Researcher: The target is an Ig-like domain-containing protein from a Marinimicrobia bacterium: MNNRIVPLLLFIGFAFWSCGNNAPVITSLTADPETTSIGGTVLLTCNAHDEEDESFDYTWDCTLGTIIGDGNTATWTAPDETGVFSISCEVMDSDHGNAIETIDIMVIMDIIAS

The starting binder is an antibody Fv, numbered sequentially along each chain: VH: QVQLQQSRAELARPGASVKMSCKASGYTYTSYRFQWVKQRPGQALEWIGYINIEKGKTKNNQKFKDKATLTADKSSSTAYMQLSSLTSDDSAVYYCARRGIFDTYWGQGTTLTVSS VL: DIVLTQSPAILSVTPGDSVSLSCRASQSVNIHLHWYQQRSHESPRLLITYANMLASGIPSRFSGNGSGTDFTLNINSVETEDFGMYFCQQTFIFPWTFGGGTKLEIK

Modelled complex:
Amino acid sequence: MNNRIVPLLLFIGFAFWSCGNNAPVITSLTADPETTSIGGTVLLTCNAHDEEDESFDYTWDCTLGTIIGDGNTATWTAPDETGVFSISCEVMDSDHGNAIETIDIMVIMDIIAS
Amino acid sequence: QVQLQQSRAELARPGASVKMSCKASGYTYTSYRFQWVKQRPGQALEWIGYINIEKGKTKNNQKFKDKATLTADKSSSTAYMQLSSLTSDDSAVYYCARRGIFDTYWGQGTTLTVSS
Amino acid sequence: DIVLTQSPAILSVTPGDSVSLSCRASQSVNIHLHWYQQRSHESPRLLITYANMLASGIPSRFSGNGSGTDFTLNINSVETEDFGMYFCQQTFIFPWTFGGGTKLEIK
Repeated sequence: MNNRIVPLLLFIGFAFWSCGNNAPVITSLTADPETTSIGGTVLLTCNAHDEEDESFDYTWDCTLGTIIGDGNTATWTAPDETGVFSISCEVMDSDHGNAIETIDIMVIMDIIAS
Repeated sequence: QVQLQQSRAELARPGASVKMSCKASGYTYTSYRFQWVKQRPGQALEWIGYINIEKGKTKNNQKFKDKATLTADKSSSTAYMQLSSLTSDDSAVYYCARRGIFDTYWGQGTTLTVSS
Repeated sequence: DIVLTQSPAILSVTPGDSVSLSCRASQSVNIHLHWYQQRSHESPRLLITYANMLASGIPSRFSGNGSGTDFTLNINSVETEDFGMYFCQQTFIFPWTFGGGTKLEIK
């Protein structure tokens, strides 16, 4: 066996990890449900990780409606109108950088009376 | 409409301390960061720091770590900044701004004059 | 600290002209770049957030583009109320920093 295999493995490993900064990474932003009615509620979950620290500041905001966050989760109450509305989560670690993700929620009118 | 009302102008002596306030109104409760910004006459804006009002967590510009102390009262939606050991270099207009993701709302500014 | 360099420092124009203002970061700030207007004796006002998102209540003659290190604020058909200072701010890496500003003045 010759020596070429050992140098290649070392370079691949180190090069990959040297490209990261200390900014957090959002791995998912989910909504349950993704479609609701006027005044309906949606539960959002933002999952993030950081190579250094998992203690994050979460900021939630929306284009319309009311959002109340509690760490990596939030409750959105849809506005009194139909359409597609954006909800964003920004994640900041204690030292460096931030990440942001956005999800769209569809608001429809329930026209079926029982 | 979101409104930020800052406390009135301050006149202080060198070596004193002052505490400014920034009260937010006109919105449904959401989690936010209040940033504080210094502007000396004819100069650019300087970021002092922010406070996450929900958790009281702060992040300060190291330049101001011994100058400015940021606090908040979540129940009244009010952010505070205390400036200590005042010098004439602290004479400026100080702004608070409530930073969201889609909007940022600014207060009217509080003018601080430090004179002997 | 990330330095934001705005150019030009002063831009003299006639109402109706279209202009572009530049903000260059000393290192990448991804899309975490915001634009503010400050008229004489007023507090700043958000125009553009996250490089290209128009803030609520801002006229569509304002637009932004860019990512990484190079960002542009565009004003189509400048109006008399647009004269004043324009600042960029990055919120990617602490400490958050502002550019030195561009003064938009009447020719």

How does it sit?

Modeller: All the structures and binding outcomes here come from computation, not measurement. The Fv lies mostly across the target's strands. In CDR-H3, VH I101 and F102 make backbone hydrogen bonds to target D61 and cover the surface around S88. Target E90 forms salt bridges with VH R33 and R99 and a hydrogen bond with VL Y50. VL H32, T91 and F92 gather at target N98, while VH Y50, VL F94 and VL W96 surround target M92. At the margin, VH T28 and T30 rest on target T66 and I67.

Researcher: Does VL I93T reduce affinity for the target?

Modeller: No, predicted affinity stays about the same. Isoleucine and threonine both only graze target G97, so this CDR-L3 side chain seems to contribute little. VH Y50 also slips off target M92, at no evident cost.

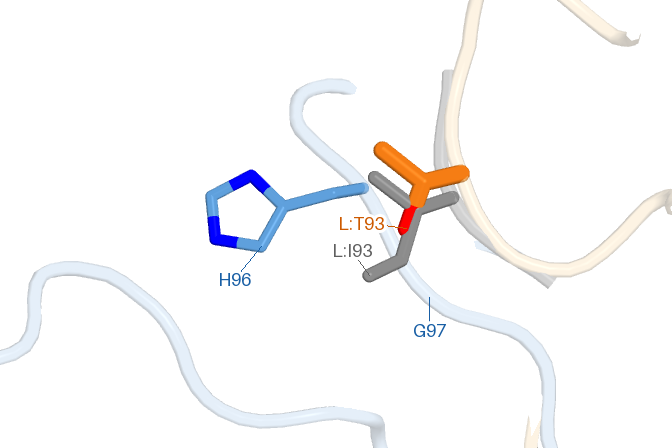
VL I93T near target H96 and G97, with the old side chain gray, the new one orange and target residues blue. These views use one predicted model apiece and draw its polar contacts as dashes; the description keeps to bonds found in a majority of the models.

Researcher: How would VH Y50K change engagement?

Modeller: It weakens predicted engagement. The CDR-H2 tyrosine lies against target M92, which the lysine hardly reaches. VH K55 gains a salt bridge to target D57, but VH K59 loses its hydrogen bond to the target S94 backbone. A charge may be unwelcome beside the hydrophobic methionine.

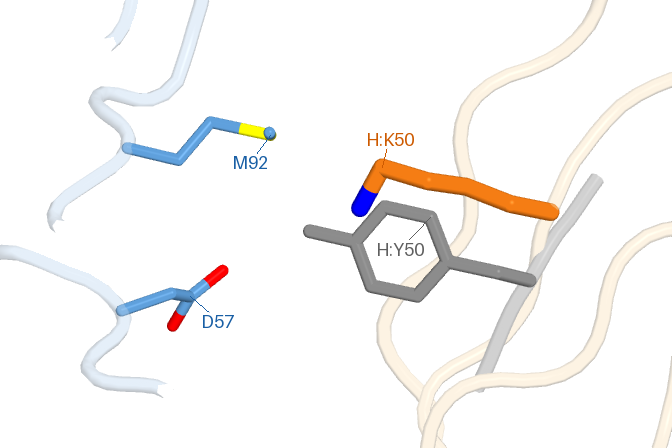
VH Y50K with target D57 and M92.

Researcher: Compared with the running best, does VH N52L improve binding?

Modeller: No, predicted binding is on a par. Neither residue makes a lasting target contact from this CDR-H2 position, so the added hydrophobicity has nothing obvious to work on.

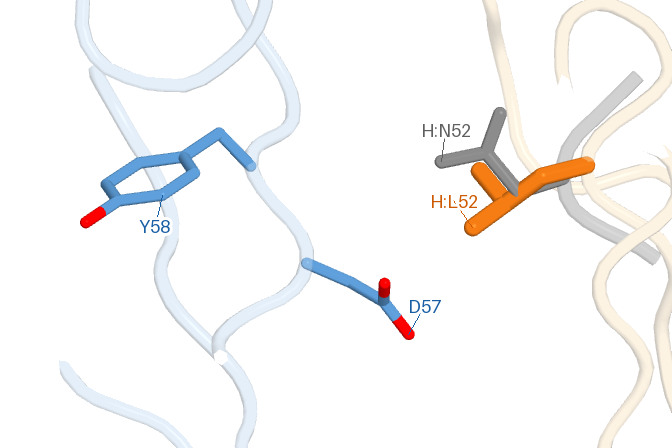
VH N52L near target D57 and Y58.

Researcher: What happens to binding with VH R33L?

Modeller: It is predicted to stay level. The CDR-H1 arginine hydrogen-bonds to target T59, pairs with E90 and touches M92; leucine keeps only the M92 contact. VH Y29 settles against target W60 and G69, which may compensate. That salt bridge appears dispensable.

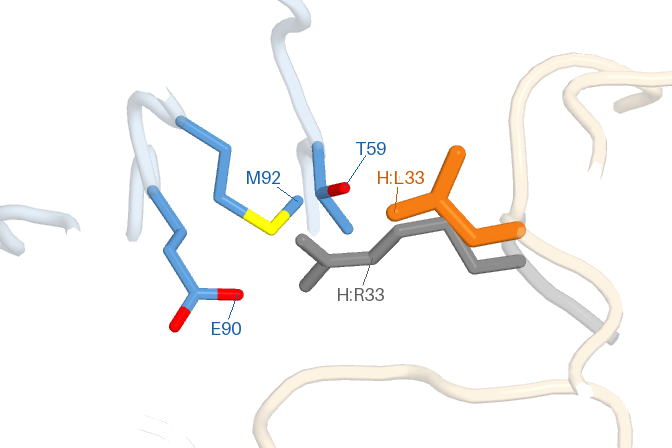
VH R33L with target T59, E90 and M92.

Researcher: Do VH G100V and VH F102E together reduce affinity?

Modeller: Yes, predicted affinity falls sharply. In the running best, the glycine skims target D61 and the phenylalanine covers D61, C62, T63, S86 and S88. The mutant cannot be placed reliably, so its contacts are unknown. Valine might crowd CDR-H3, and glutamate replaces a ring with negative charge near an aspartate, but either edit could be responsible.

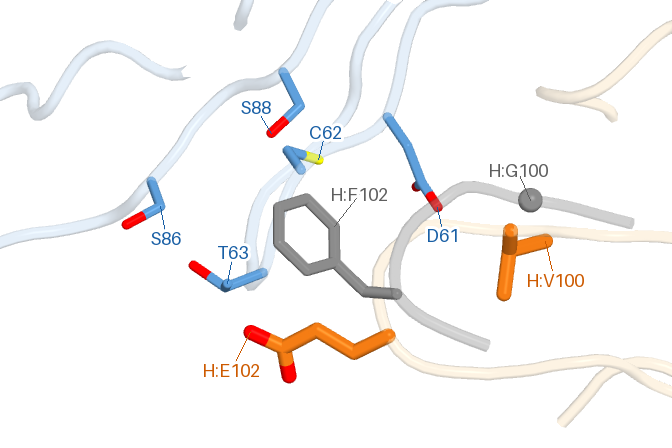
VH G100V and F102E, laid onto the earlier design's pose, with target D61, C62, T63, S86 and S88.

Researcher: How would VL H32F change engagement?

Modeller: It strengthens predicted engagement, and this mutant becomes the running best. The CDR-L1 histidine hydrogen-bonds to target N98 and lies against N98 and I100. Phenylalanine gives up the bond but spreads across target E90, N98, A99 and I100. Broader nonpolar coverage seems worth more here than that polar contact.

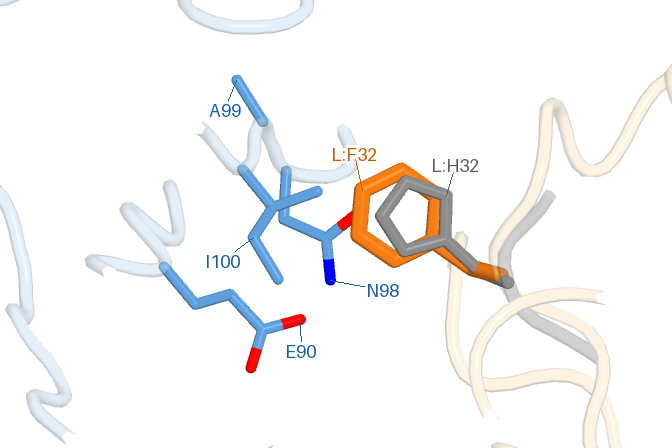
VL H32F with target E90, N98, A99 and I100.

Researcher: Does VH Y29F improve on that running best?

Modeller: No, modelled binding is comparable. The CDR-H1 tyrosine only brushes target I67 and I68, and phenylalanine has no consistent contact. Nearby, VH R33 trades its hydrogen bond to target T59 for one to the Y58 backbone. The tyrosine hydroxyl looks unnecessary.

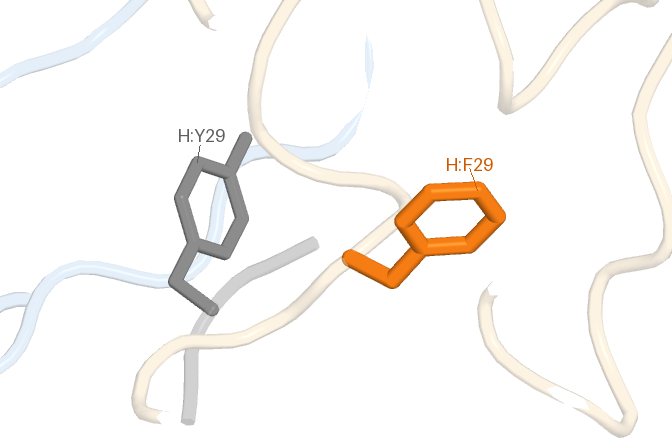
VH Y29F, with the old binder laid onto the new pose and no target residue close enough to draw.

Researcher: What happens when the binder carries VH Y50I?

Modeller: Predicted binding holds level. In the running best, this tyrosine only just reaches target D57 and M92, and isoleucine makes no stable contact. The ring is apparently expendable, so the earlier lysine may have suffered from its charge, although it sits in a different background.

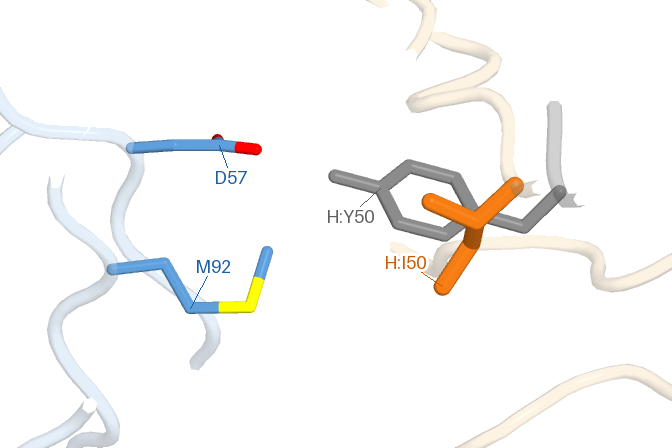
VH Y50I near target D57 and M92.

Researcher: Does VL T91S reduce affinity?

Modeller: No, it leaves predicted affinity much as it is. This CDR-L3 residue hydrogen-bonds to target N98 through its own backbone, which serine does just as well without the methyl group.

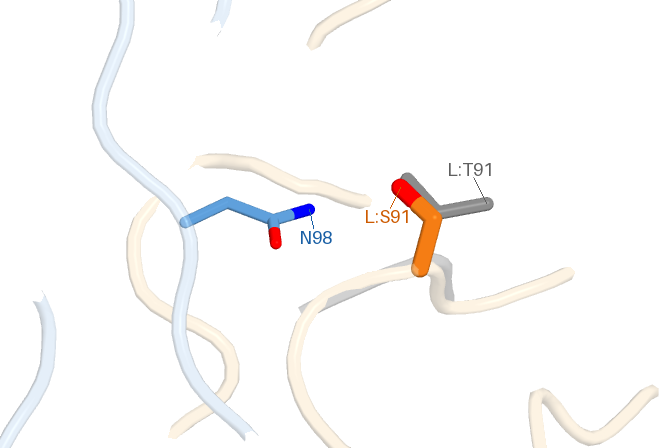
VL T91S with target N98.

Researcher: How would VH I101E with VL F32S change engagement?

Modeller: The pair weakens predicted engagement, and the pose shifts. Glutamate keeps the isoleucine's backbone bond to target D61, but loses contact with C89 and brings negative charge close to E90. Serine hydrogen-bonds to target N98 but gives up the phenylalanine's broad coverage. Repulsion and lost packing are both plausible causes, and this mutant cannot separate them.

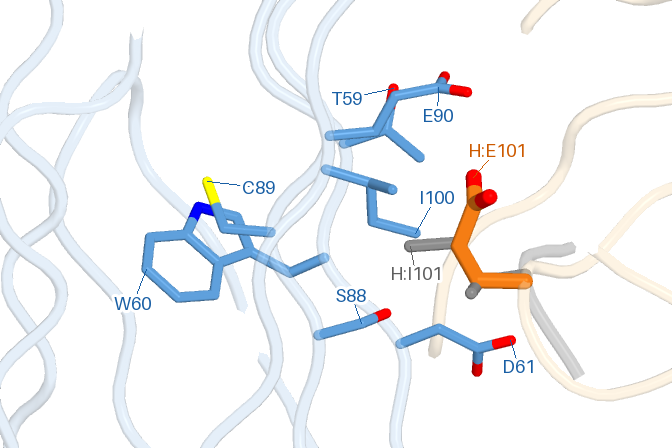
VH I101E with target residues including D61, S88, C89, E90 and I100.

Researcher: Compared with the running best, does VL Y50W improve binding?

Modeller: No, predicted binding declines. Both rings lie against target I100 from CDR-L2, but tryptophan loses the tyrosine's hydrogen bond to target E90. VL F92 also comes away from target G97. A well-placed hydroxyl probably matters more here than a larger ring.

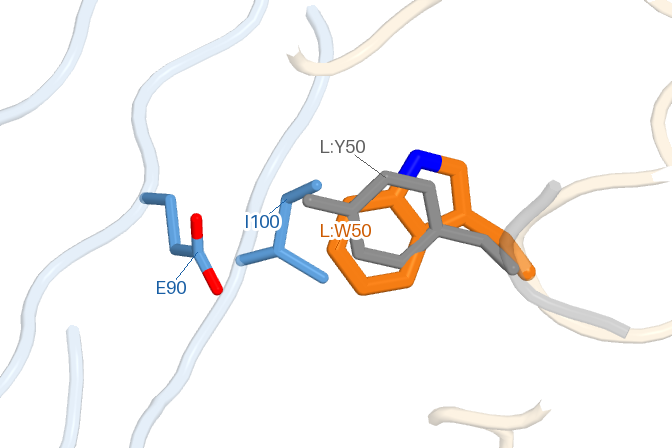
VL Y50W with target E90 and I100.

Researcher: What happens with VH G100S and VL I93T together?

Modeller: Binding is predicted to deteriorate. Serine adds a hydrogen bond to target D61, which glycine only skims, while the threonine stays peripheral. However, VH Y32 loses its own bond to D61, VH R33 its salt bridge to target D57, and VH F102 its contact with target S86. Since VL I93T alone is neutral in the starting design, suspicion falls on the serine, though it is not isolated.

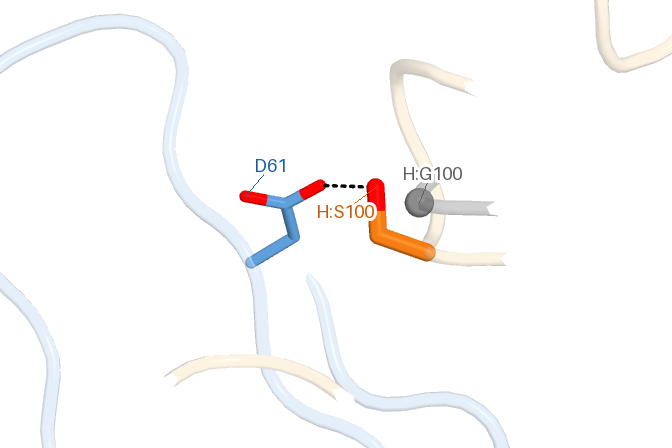
VH G100S with target D61.

Researcher: Do VL F92H and VL I93D together reduce affinity?

Modeller: No, they raise predicted affinity, and both join the running best. The phenylalanine rests on target G97, whereas histidine hydrogen-bonds to N98. Position 93 stays at the edge, with aspartate grazing target H96, and VH K59 loses a salt bridge to target D95. The new hydrogen bond is a plausible explanation, but the credit belongs to the pair.

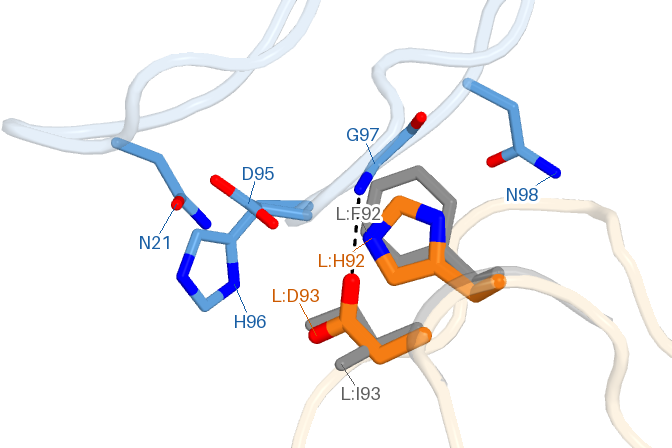
VL F92H and I93D with target residues including D95, H96, G97 and N98.

Researcher: How would VH F102Y change engagement?

Modeller: It strengthens predicted engagement and is carried forward. Tyrosine keeps the backbone bond to target D61 and the packing on D61, C62, T63 and S88. It loses contact with S86 but adds a hydrogen bond to S88, so it likely suits this partly polar patch. Elsewhere, VH T28 gains contact with target I68, and VH K57 loses its salt bridge to target D57.

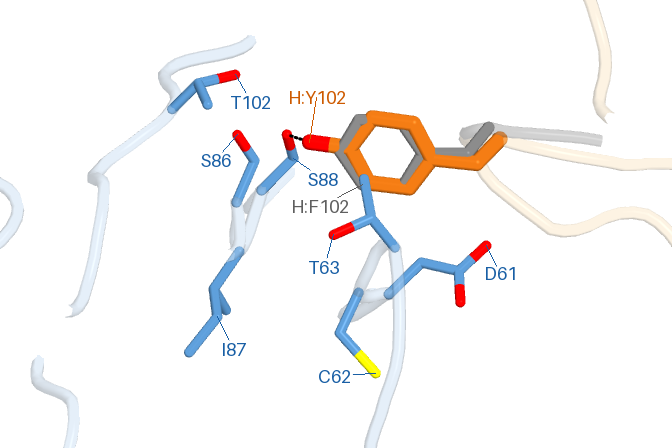
VH F102Y with target residues including D61, C62, T63, S86 and S88.

Researcher: Does VL F94W improve on the new running best?

Modeller: No, predicted binding is similar. Either ring lies against target M92 from CDR-L3. VH R33 regains its salt bridge to target E90, while VH T28 leaves target T66 and I68. The extra bulk seems tolerated without a net benefit.

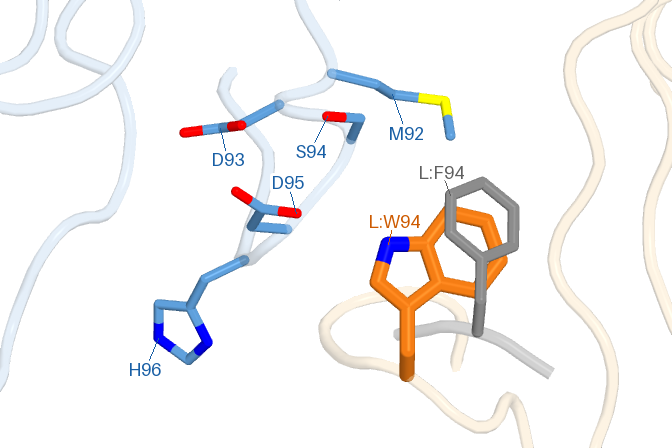
VL F94W with target M92, D93, S94, D95 and H96.

Researcher: What happens with VH Y102W and VL Y50M together?

Modeller: Predicted binding deteriorates greatly. Tryptophan still hydrogen-bonds to target D61 and S88, but leaves C62 and T63 and reaches I100 instead. Methionine loses the tyrosine's bond to target E90 and scarcely meets I100. VH D103 also comes close to the like-charged target D61. The lost E90 bond echoes VL Y50W, but neither edit can be blamed alone.

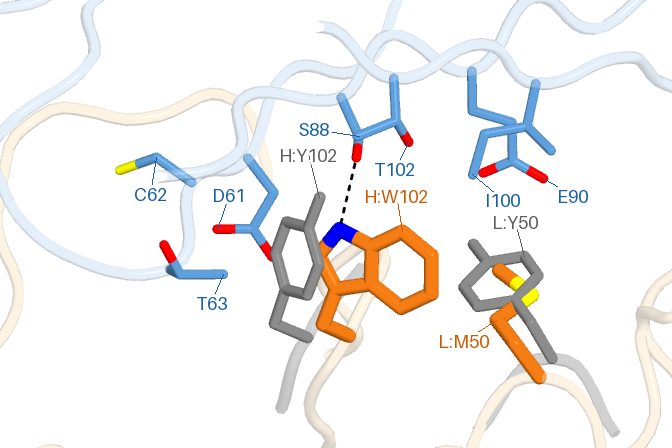
VH Y102W and VL Y50M with target residues including D61, C62, T63, S88, E90 and I100.

Researcher: Does VH K57H reduce affinity?

Modeller: No, predicted affinity is essentially unchanged. The CDR-H2 lysine now hardly reaches target D57, and histidine hydrogen-bonds to it. But VH R33 loses its salt bridge to that aspartate, and VH Y29 gains contacts as VH T28 loses them, so the changes may cancel.

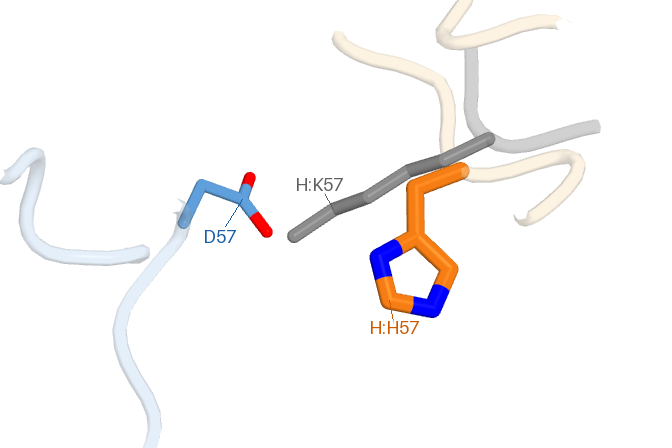
VH K57H with target D57.

Researcher: Which design is best overall?

Modeller: The one carrying VL H32F, VL F92H, VL I93D and VH F102Y. It is predicted to bind far better than the start, with a confidently modelled interface: VH: QVQLQQSRAELARPGASVKMSCKASGYTYTSYRFQWVKQRPGQALEWIGYINIEKGKTKNNQKFKDKATLTADKSSSTAYMQLSSLTSDDSAVYYCARRGIYDTYWGQGTTLTVSS VL: DIVLTQSPAILSVTPGDSVSLSCRASQSVNIFLHWYQQRSHESPRLLITYANMLASGIPSRFSGNGSGTDFTLNINSVETEDFGMYFCQQTHDFPWTFGGGTKLEIK

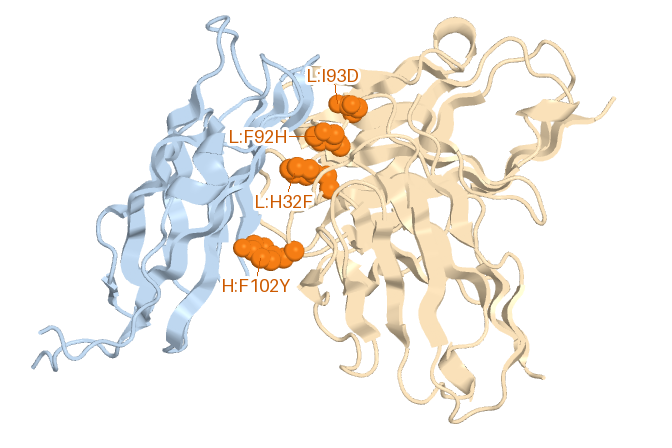
The final complex, with the target pale blue, the binder pale orange and side chains that differ from the start as orange spheres.

Researcher: What does this target want from a binder?

Modeller: The predictions favor rings laid across its strands, with hydrogen bonds in particular places. Around target D61 and S88, that means hydrophobic VH I101 and tyrosine at VH 102, preceded by glycine at VH 100. Around target E90, N98 and I100, they favor phenylalanine at VL 32, tyrosine at VL 50 for its bond to E90, and the VL 91 backbone bond to N98. Histidine at VL 92 and aspartate at VL 93 are favored as a pair. Target M92 accepts phenylalanine or tryptophan at VL 94, alongside VL W96.

The edits tried at VH 29, 33, 52 and 57 make little predicted difference. The predictions argue against lysine at VH 50 and against replacing VL Y50. More tentatively, since the evidence comes from paired edits, they suggest avoiding a side chain at VH 100, tryptophan at VH 102, and acidic residues at VH 101 or 102, near the target's own D61 and E90.